The surface in play on quinol monooxygenase YgiN from Armatimonas is a patch where helices meet strands and a loop. The binder covering it is a nanobody. Every structure and binding effect here comes from computation, with nothing measured.

Target, possibly one domain of the protein: MVIIEVTSTVHPDKRDAALEAMHVMGVETRKEPGCLHYRFYQDIDDPNTFFVYERWTDGAALDAHMKTPHMDAFRQVVPQAVVGQPIFARYDLEDK

Starting binder: EVQLVESGGGLVQAGGSLRLSCVASGITIKDKSFAWYRQPPGNERDWVATISNGKTTYADSVKGRFTVSRDNAKNTLYLQMNSLEPEDTATYYCWDDQRYIWGQGTLVTVSS

Predicted starting complex, target first:
């Protein structure tokens, strides 16, 4: 199982476009066969900061996700909205 | 181990051109997503361009002037920068979209 955590802060004037893109990404990503969990959360102390928590069955499922049309659409909107660099963590967990 | 190493930065006059290279090791770049970012002096890193699945996208500030490409045989990504302006002065970074791995950067200085 692969866990991905990303924290990003967006420009206030691009936040609405980023939110819409994040919403669409979440809806489409949760339909993927290898997606166990995929949700964006907004920081309650900073409305421009977002956290995404992802769980994937394996690395191959994550690789397939990176090639989807909804990921391509996300790449056209959200990178331009983000301030600085995201905070990223990956955990590769063994099943029993 | 995956590594990204940028090169090709330098001093260039306004209106000039420069091509940056990003050599990848430990990963095959074919059919994978990579991006270029830049960090102007004293500022945050800003997204410049992405290449993924034969598609390229660009920040508004560089559209029509910059072109991202790849050479799979050399395992190398390129950023062709034309019509450079002083505002393009920054350290340029190559970035692995999936692994969140950065190169060490290459400095581009555009003089007026």

Numbering is sequential along each chain, not by an antibody scheme. Mutated residues always belong to the binder, and the residues they touch to the target. Each candidate is built from and compared with the incumbent, the best design so far.

## Candidate 1

Problem: In CDR2, Asn53 grazes the target's Lys67, and Lys55 grazes Asp72 and Gln76. In CDR3, Asp97 forms a salt bridge with Arg75. What would you expect from Asn53 to Ser, Lys55 to Arg and Asp97 to Glu?

Solution: Expect stronger binding, probably, so all three carry forward. The pose shifts. Ser53 makes a backbone hydrogen bond to Lys67, Arg55 rests on Lys67 and pairs with Asp72 despite the nearby positive Arg75, and Glu97 both bridges to and lies against Arg75. The binder's Lys32 also pairs with Asp63. Better charge pairing may explain the gain, but no mutation is isolated.

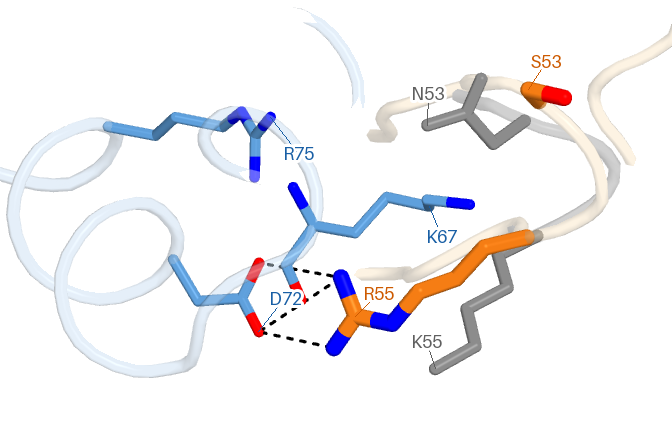
Lys55 to Arg and Asn53 to Ser near target Lys67, Asp72 and Arg75, with the old binder laid onto the new pose, old side chains gray, new ones orange and target residues blue. Throughout, dashed lines are the polar contacts of just the one model drawn; the text counts only contacts that most of the models share.

## Candidate 2

Problem: Arg99 in CDR3 lies against the target's Phe88. Does Arg99 to Thr improve binding?

Solution: No, the prediction is a regression. Thr99 still touches Phe88, so the contacts leave the loss unexplained.

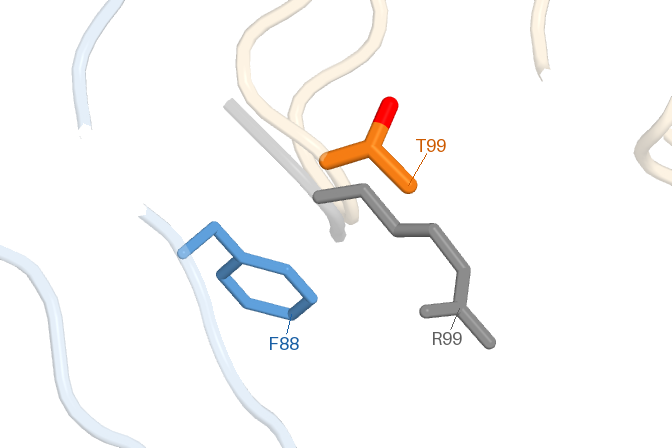
Arg99 to Thr beside target Phe88.

## Candidate 3

Problem: Glu97 leans on the target's Arg75 and pairs with its charge. If I introduce Glu97 to Tyr, does binding go down?

Solution: Yes, predicted binding drops sharply. Tyr97 settles on Met66, the pose shifts, and the binder's Lys32 loses Asp63. A neutral ring probably cannot replace an acid opposite Arg75.

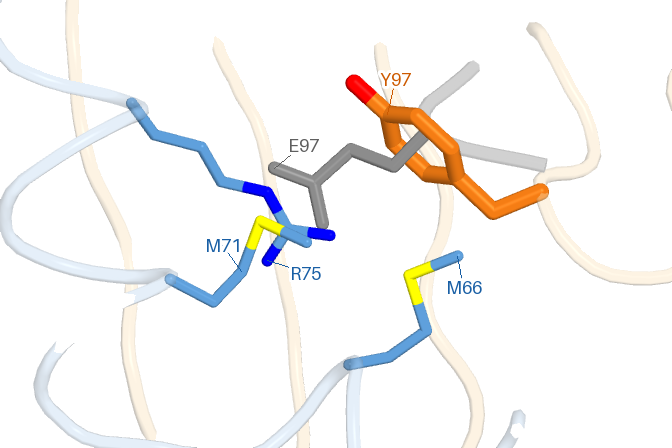
Glu97 to Tyr near target Met66, Met71 and Arg75.

## Candidate 4

Problem: Tyr100 in CDR3 rests on the target's Val6, Pro86 and Phe88. What happens to binding with Tyr100 to Lys?

Solution: It likely falls a long way, and no reliable pose emerges. A flexible, charged side chain presumably suits this nonpolar patch poorly.

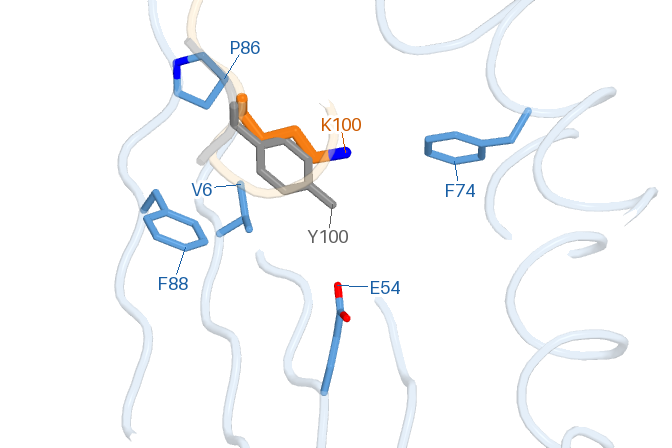
Tyr100 to Lys, laid onto the earlier pose, near target Val6, Phe74, Pro86 and Phe88.

## Candidate 5

Problem: Tyr100 again starts against the target's Val6, Pro86 and Phe88. What would you expect from Tyr100 to Trp?

Solution: Expect tighter binding, so Trp100 joins the incumbent. It keeps Val6 and Pro86, leaves Phe88, and reaches Ser8, Phe74, Val78 and Val82. The larger ring system seems to fill a mostly hydrophobic pocket between strands and helix more completely.

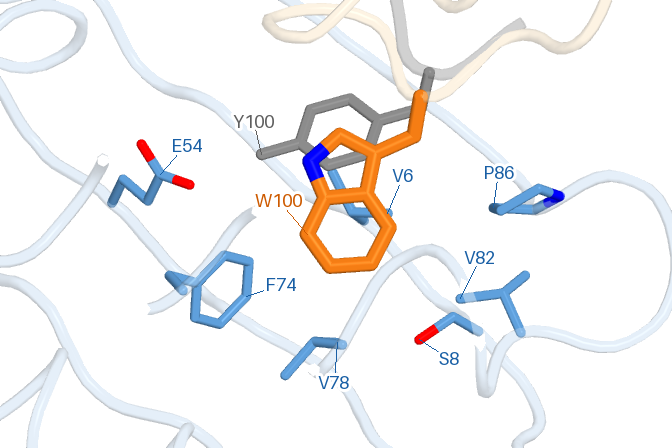
Tyr100 to Trp among target Val6, Ser8, Phe74, Val78, Val82 and Pro86.

## Candidate 6

Problem: Thr50 in CDR2 hydrogen-bonds to the target's Arg75, Arg55 pairs with Asp72, and Trp100 fills the pocket. Is combining Thr50 to Glu, Arg55 to Tyr and Trp100 to Val an improvement?

Solution: No, it is a large predicted regression, without a dependable pose. Valine is probably too small for the pocket and tyrosine cannot form the salt bridge, though the three effects cannot be separated.

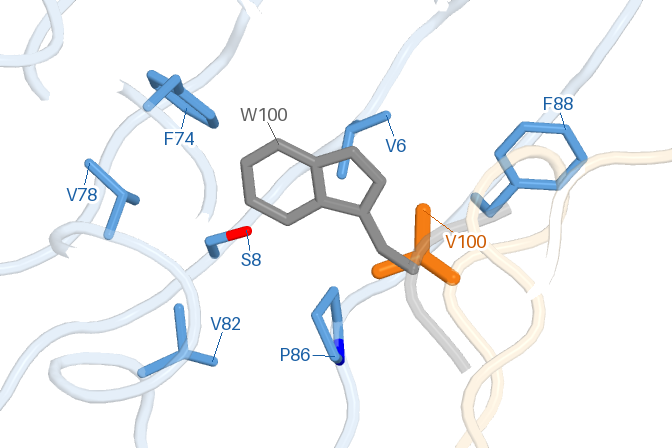
Trp100 to Val among target Val6, Phe74, Val78, Pro86 and Phe88.

## Candidate 7

Problem: Ser33 in CDR1 touches the target's Met66, Arg55 engages Lys67 and Asp72, and Trp95 in CDR3 lies on Pro79. If I introduce Ser33 to Gly, Arg55 to Asn and Trp95 to Tyr, does binding go down?

Solution: Yes, steeply in the model. Tyr95 keeps Pro79 and Asn55 keeps Lys67, but Gly33 has no stable partner. The salt bridges to the target's Asp72 and Asp63 both disappear, which may account for much of the loss.

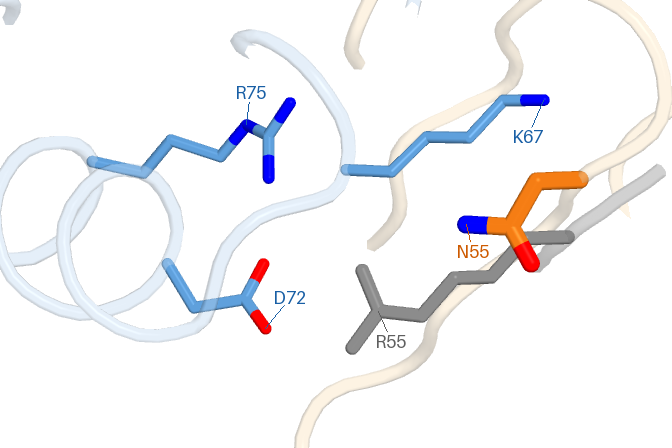
Arg55 to Asn near target Lys67, Asp72 and Arg75.

## Candidate 8

Problem: Thr57 in CDR2 has no lasting contact. Gln98 in CDR3 touches the target's Leu62 and Met66 and hydrogen-bonds to Arg90, while Arg99 lies on Phe88. What happens with Thr57 to Lys, Gln98 to Thr and Arg99 to His?

Solution: Binding likely goes up, and all three are kept. Lys57 forms a salt bridge with Asp72, and Thr98 retains Leu62 and Met66. His99 rests on Phe88 and Arg90, taking over the hydrogen bond to the latter. The binder's Val2 and Ile101 also reach Phe88. The added charge pair and less positive charge near Arg90 could both help.

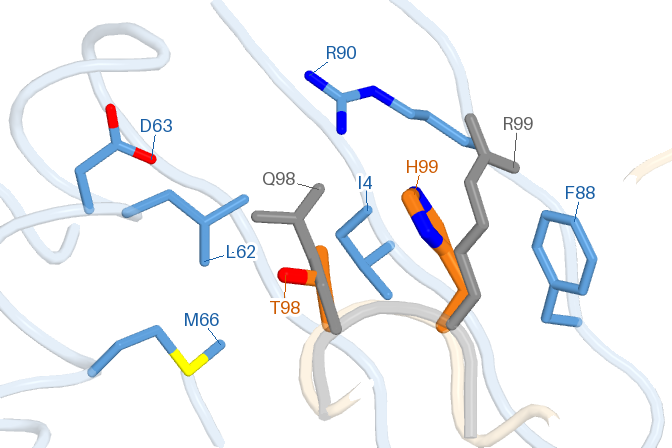
Gln98 to Thr and Arg99 to His near target Leu62, Met66, Phe88 and Arg90.

## Candidate 9

Problem: Ser53 makes a backbone hydrogen bond to the target's Lys67. What would you expect from Ser53 to Gln?

Solution: Expect roughly unchanged binding, so Ser53 stays. Gln53 keeps that bond and adds another to Lys67, while the binder's Thr98 loses Leu62. The changes may cancel, or an exposed hydrogen bond may simply be worth little.

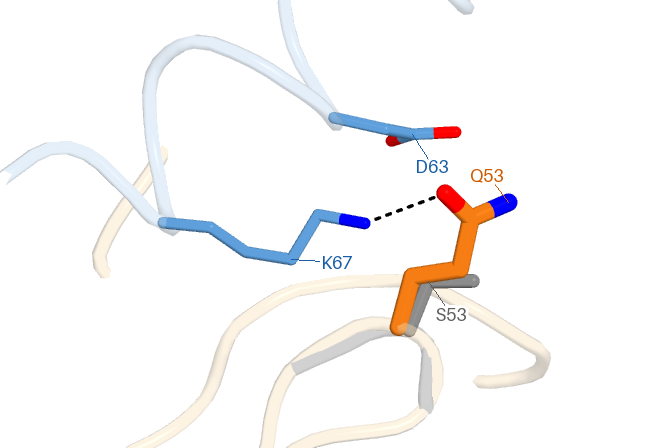
Ser53 to Gln near target Asp63 and Lys67.

## Candidate 10

Problem: Ser33 touches the target's Met66, Arg55 holds Lys67 and Asp72, and Thr98 meets Leu62 and Met66. Do Ser33 to Leu, Arg55 to Pro and Thr98 to Val improve binding?

Solution: No, modelled binding is much weaker and the pose is uncertain. Proline removes a charge and constrains the backbone, and leucine may crowd the helix, but neither is tested alone.

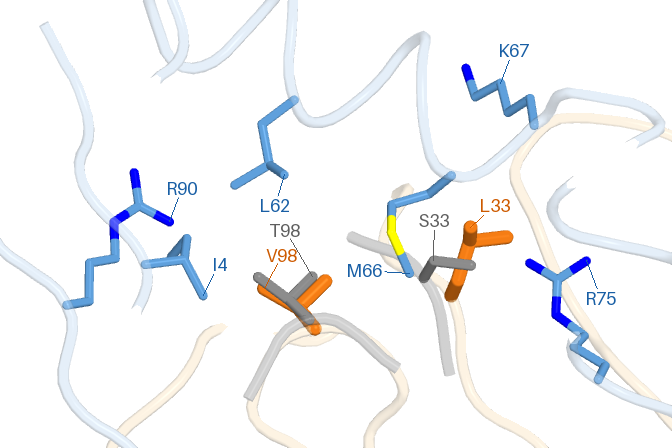
Thr98 to Val and Ser33 to Leu near target Leu62, Met66, Lys67 and Arg75.

## Candidate 11

Problem: Ser52 in CDR2 sits against the target's Lys67. If I introduce Ser52 to Pro, does binding go down?

Solution: Yes, a large drop is predicted. Pro52 makes no stable contact, and the binder's Trp47 and Thr50 lose their packing and hydrogen bond, respectively, with Arg75. The small serine may be needed to seat CDR2 against the helices.

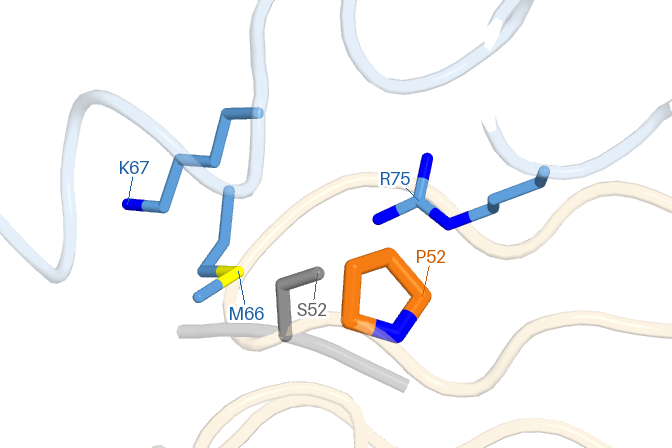
Ser52 to Pro near target Met66, Lys67 and Arg75.

## Candidate 12

Problem: Lys32 in CDR1 pairs with the target's Asp63, His99 engages Phe88 and Arg90, and Trp100 occupies the pocket. What happens with Lys32 to Leu, His99 to Arg and Trp100 to Phe?

Solution: Binding likely falls far. Leu32 loses the salt bridge, Arg99 keeps only Phe88, and Phe100 touches just Val6, Pro86 and Phe88, as tyrosine did. Each loss plausibly contributes.

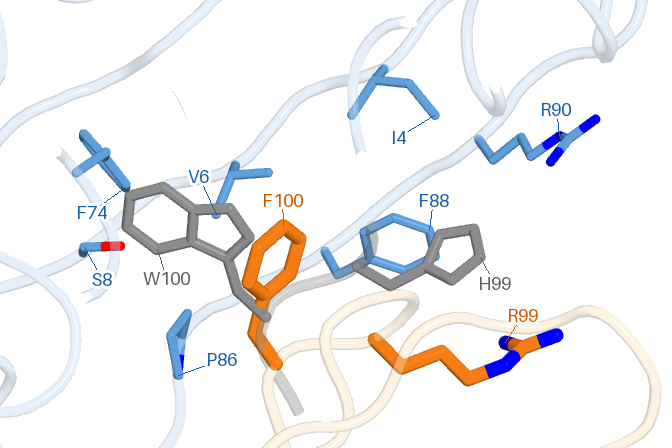
Trp100 to Phe and His99 to Arg near target Val6, Phe74, Pro86, Phe88 and Arg90.

## Candidate 13

Problem: Asp31 in CDR1 grazes the target's Asp63, Ser52 touches Lys67, and Trp95 covers Pro79. What would you expect from Asp31 to Pro, Ser52 to Met and Trp95 to Asp?

Solution: Expect much weaker binding. The binder adopts a different pose, with Pro31 brushing Gly84 and Gln85 and neither Met52 nor Asp95 holding a partner. Replacing the ring over Pro79 with an acid is one possible cause.

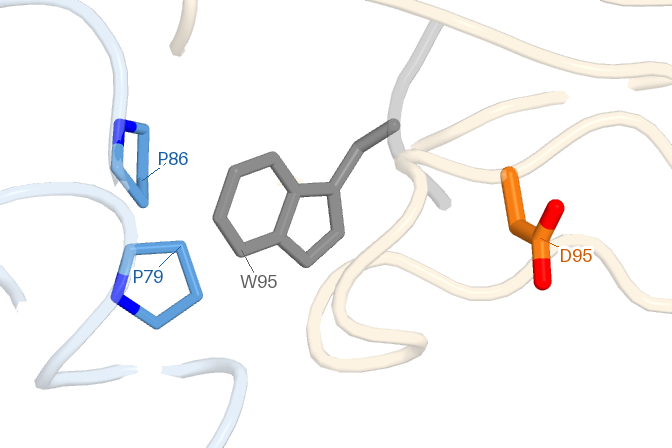
Trp95 to Asp near target Pro79 and Pro86.

## Candidate 14

Problem: Asp31 skims the target's Asp63, Ser33 meets Met66, and Ser53 bonds to Lys67. Do Asp31 to Met, Ser33 to Tyr and Ser53 to Ala improve binding?

Solution: No, they bring a large computed regression. Tyr33 hydrogen-bonds to Asp63 and presses on Met66 and Lys67, but Met31 and Ala53 have no stable contact, and the binder's Trp47 and Thr50 loosen from Arg75. The bulky ring may prop CDR2 away, so new contacts need not mean a better fit.

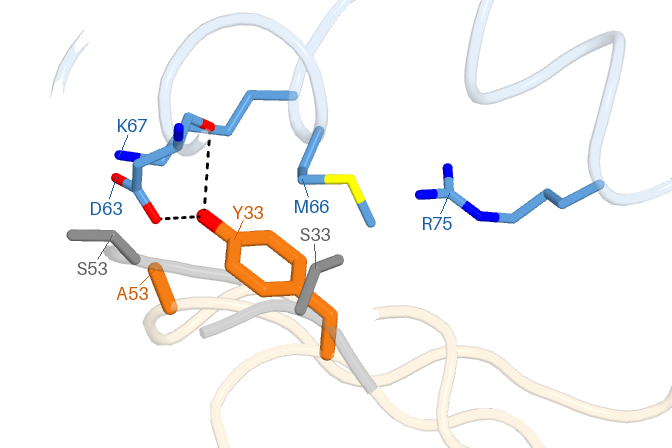
Ser33 to Tyr and Ser53 to Ala near target Asp63, Met66, Lys67 and Arg75.

## Candidate 15

Problem: Asp31 only brushes the target's Asp63. If I introduce Asp31 to Ser, does binding go down?

Solution: No, it holds steady in the model, and Asp31 stays. Ser31 is equally marginal, suggesting that the two acids are too loosely in touch for repulsion to matter.

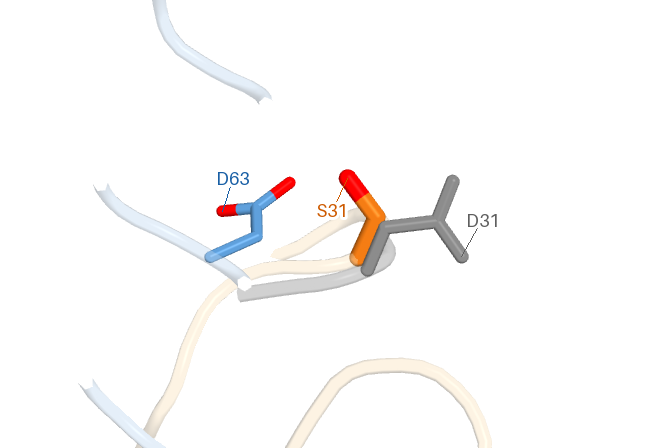
Asp31 to Ser near target Asp63.

## Candidate 16

Problem: Lys32 pairs with the target's Asp63, Glu97 touches Met71 and pairs with Arg75, and Ile101 in CDR3 rests on Phe88. What happens with Lys32 to Ser, Glu97 to Asp and Ile101 to Leu?

Solution: Binding likely goes down. Asp97 preserves both partners, but Ser32 loses Asp63 and Leu101 leaves Phe88, merely grazing Gln85. Those losses seem likelier causes than the shorter acid.

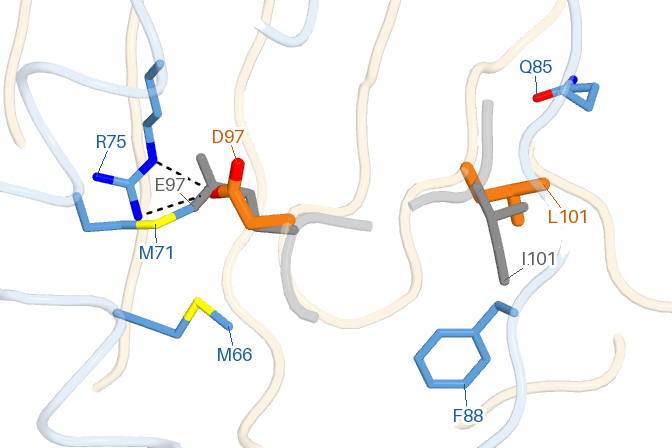
Glu97 to Asp and Ile101 to Leu near target Met71, Arg75, Gln85 and Phe88.

## Candidate 17

Problem: Ser33 touches the target's Met66, while Arg55 and Glu97 pair with Asp72 and Arg75, respectively. What would you expect from Ser33 to Trp, Arg55 to Tyr and Glu97 to Tyr?

Solution: Expect far weaker binding, with no trustworthy pose. Tyr97 was already costly alone, and further aromatic bulk in place of a charge and a small residue probably compounds the problem.

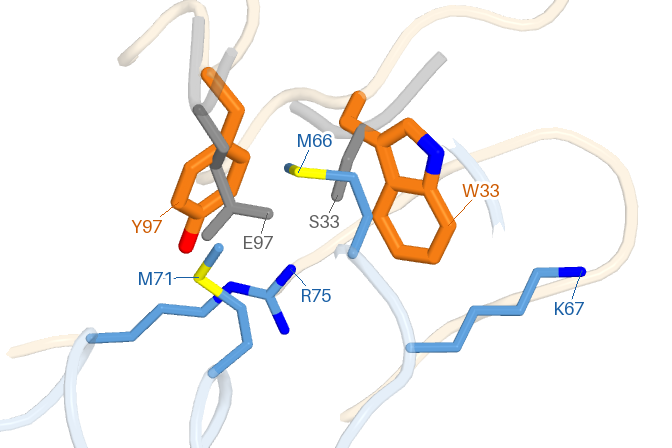
Glu97 to Tyr and Ser33 to Trp near target Met66, Lys67, Met71 and Arg75.

## What the predictions favor

Candidate 8 is the overall best, with a confidently modelled interface and far stronger predicted binding than the start. It carries Ser53, Arg55, Lys57, Glu97, Thr98, His99 and Trp100.

Final binder: EVQLVESGGGLVQAGGSLRLSCVASGITIKDKSFAWYRQPPGNERDWVATISSGRTKYADSVKGRFTVSRDNAKNTLYLQMNSLEPEDTATYYCWDETHWIWGQGTLVTVSS

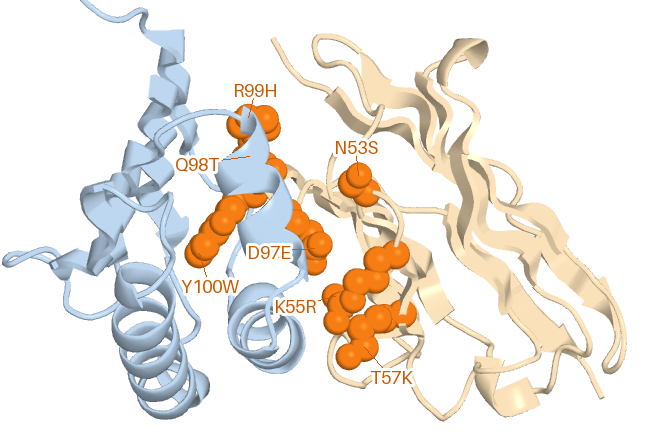
The whole final complex, with the target pale blue, the binder pale orange and side chains that differ from the start as orange spheres.

The predictions favor tryptophan at binder position 100, filling the pocket lined by the target's Val6, Ser8, Phe40, Phe74, Val78, Val82 and Pro86. Around it, the binder's Trp95 covers Pro79, Ile101 and His99 meet Phe88, and His99 hydrogen-bonds to Arg90.

Along the helices, they favor complementary charges: an acid at binder position 97 for the target's Arg75, bases at 55 and 57 for Asp72, and lysine at 32 for Asp63. Serine suits binder positions 33 and 52, close against Met66 and Lys67, while 31 tolerates serine and 53 glutamine.

The clearest things to avoid, each tested alone, are lysine at 100, tyrosine at 97, proline at 52 and, less severely, threonine at 99. Bulk at 33 and loss of the positive charge at 32 or 55 also accompany weaker predicted binding, though only in combination with other mutations.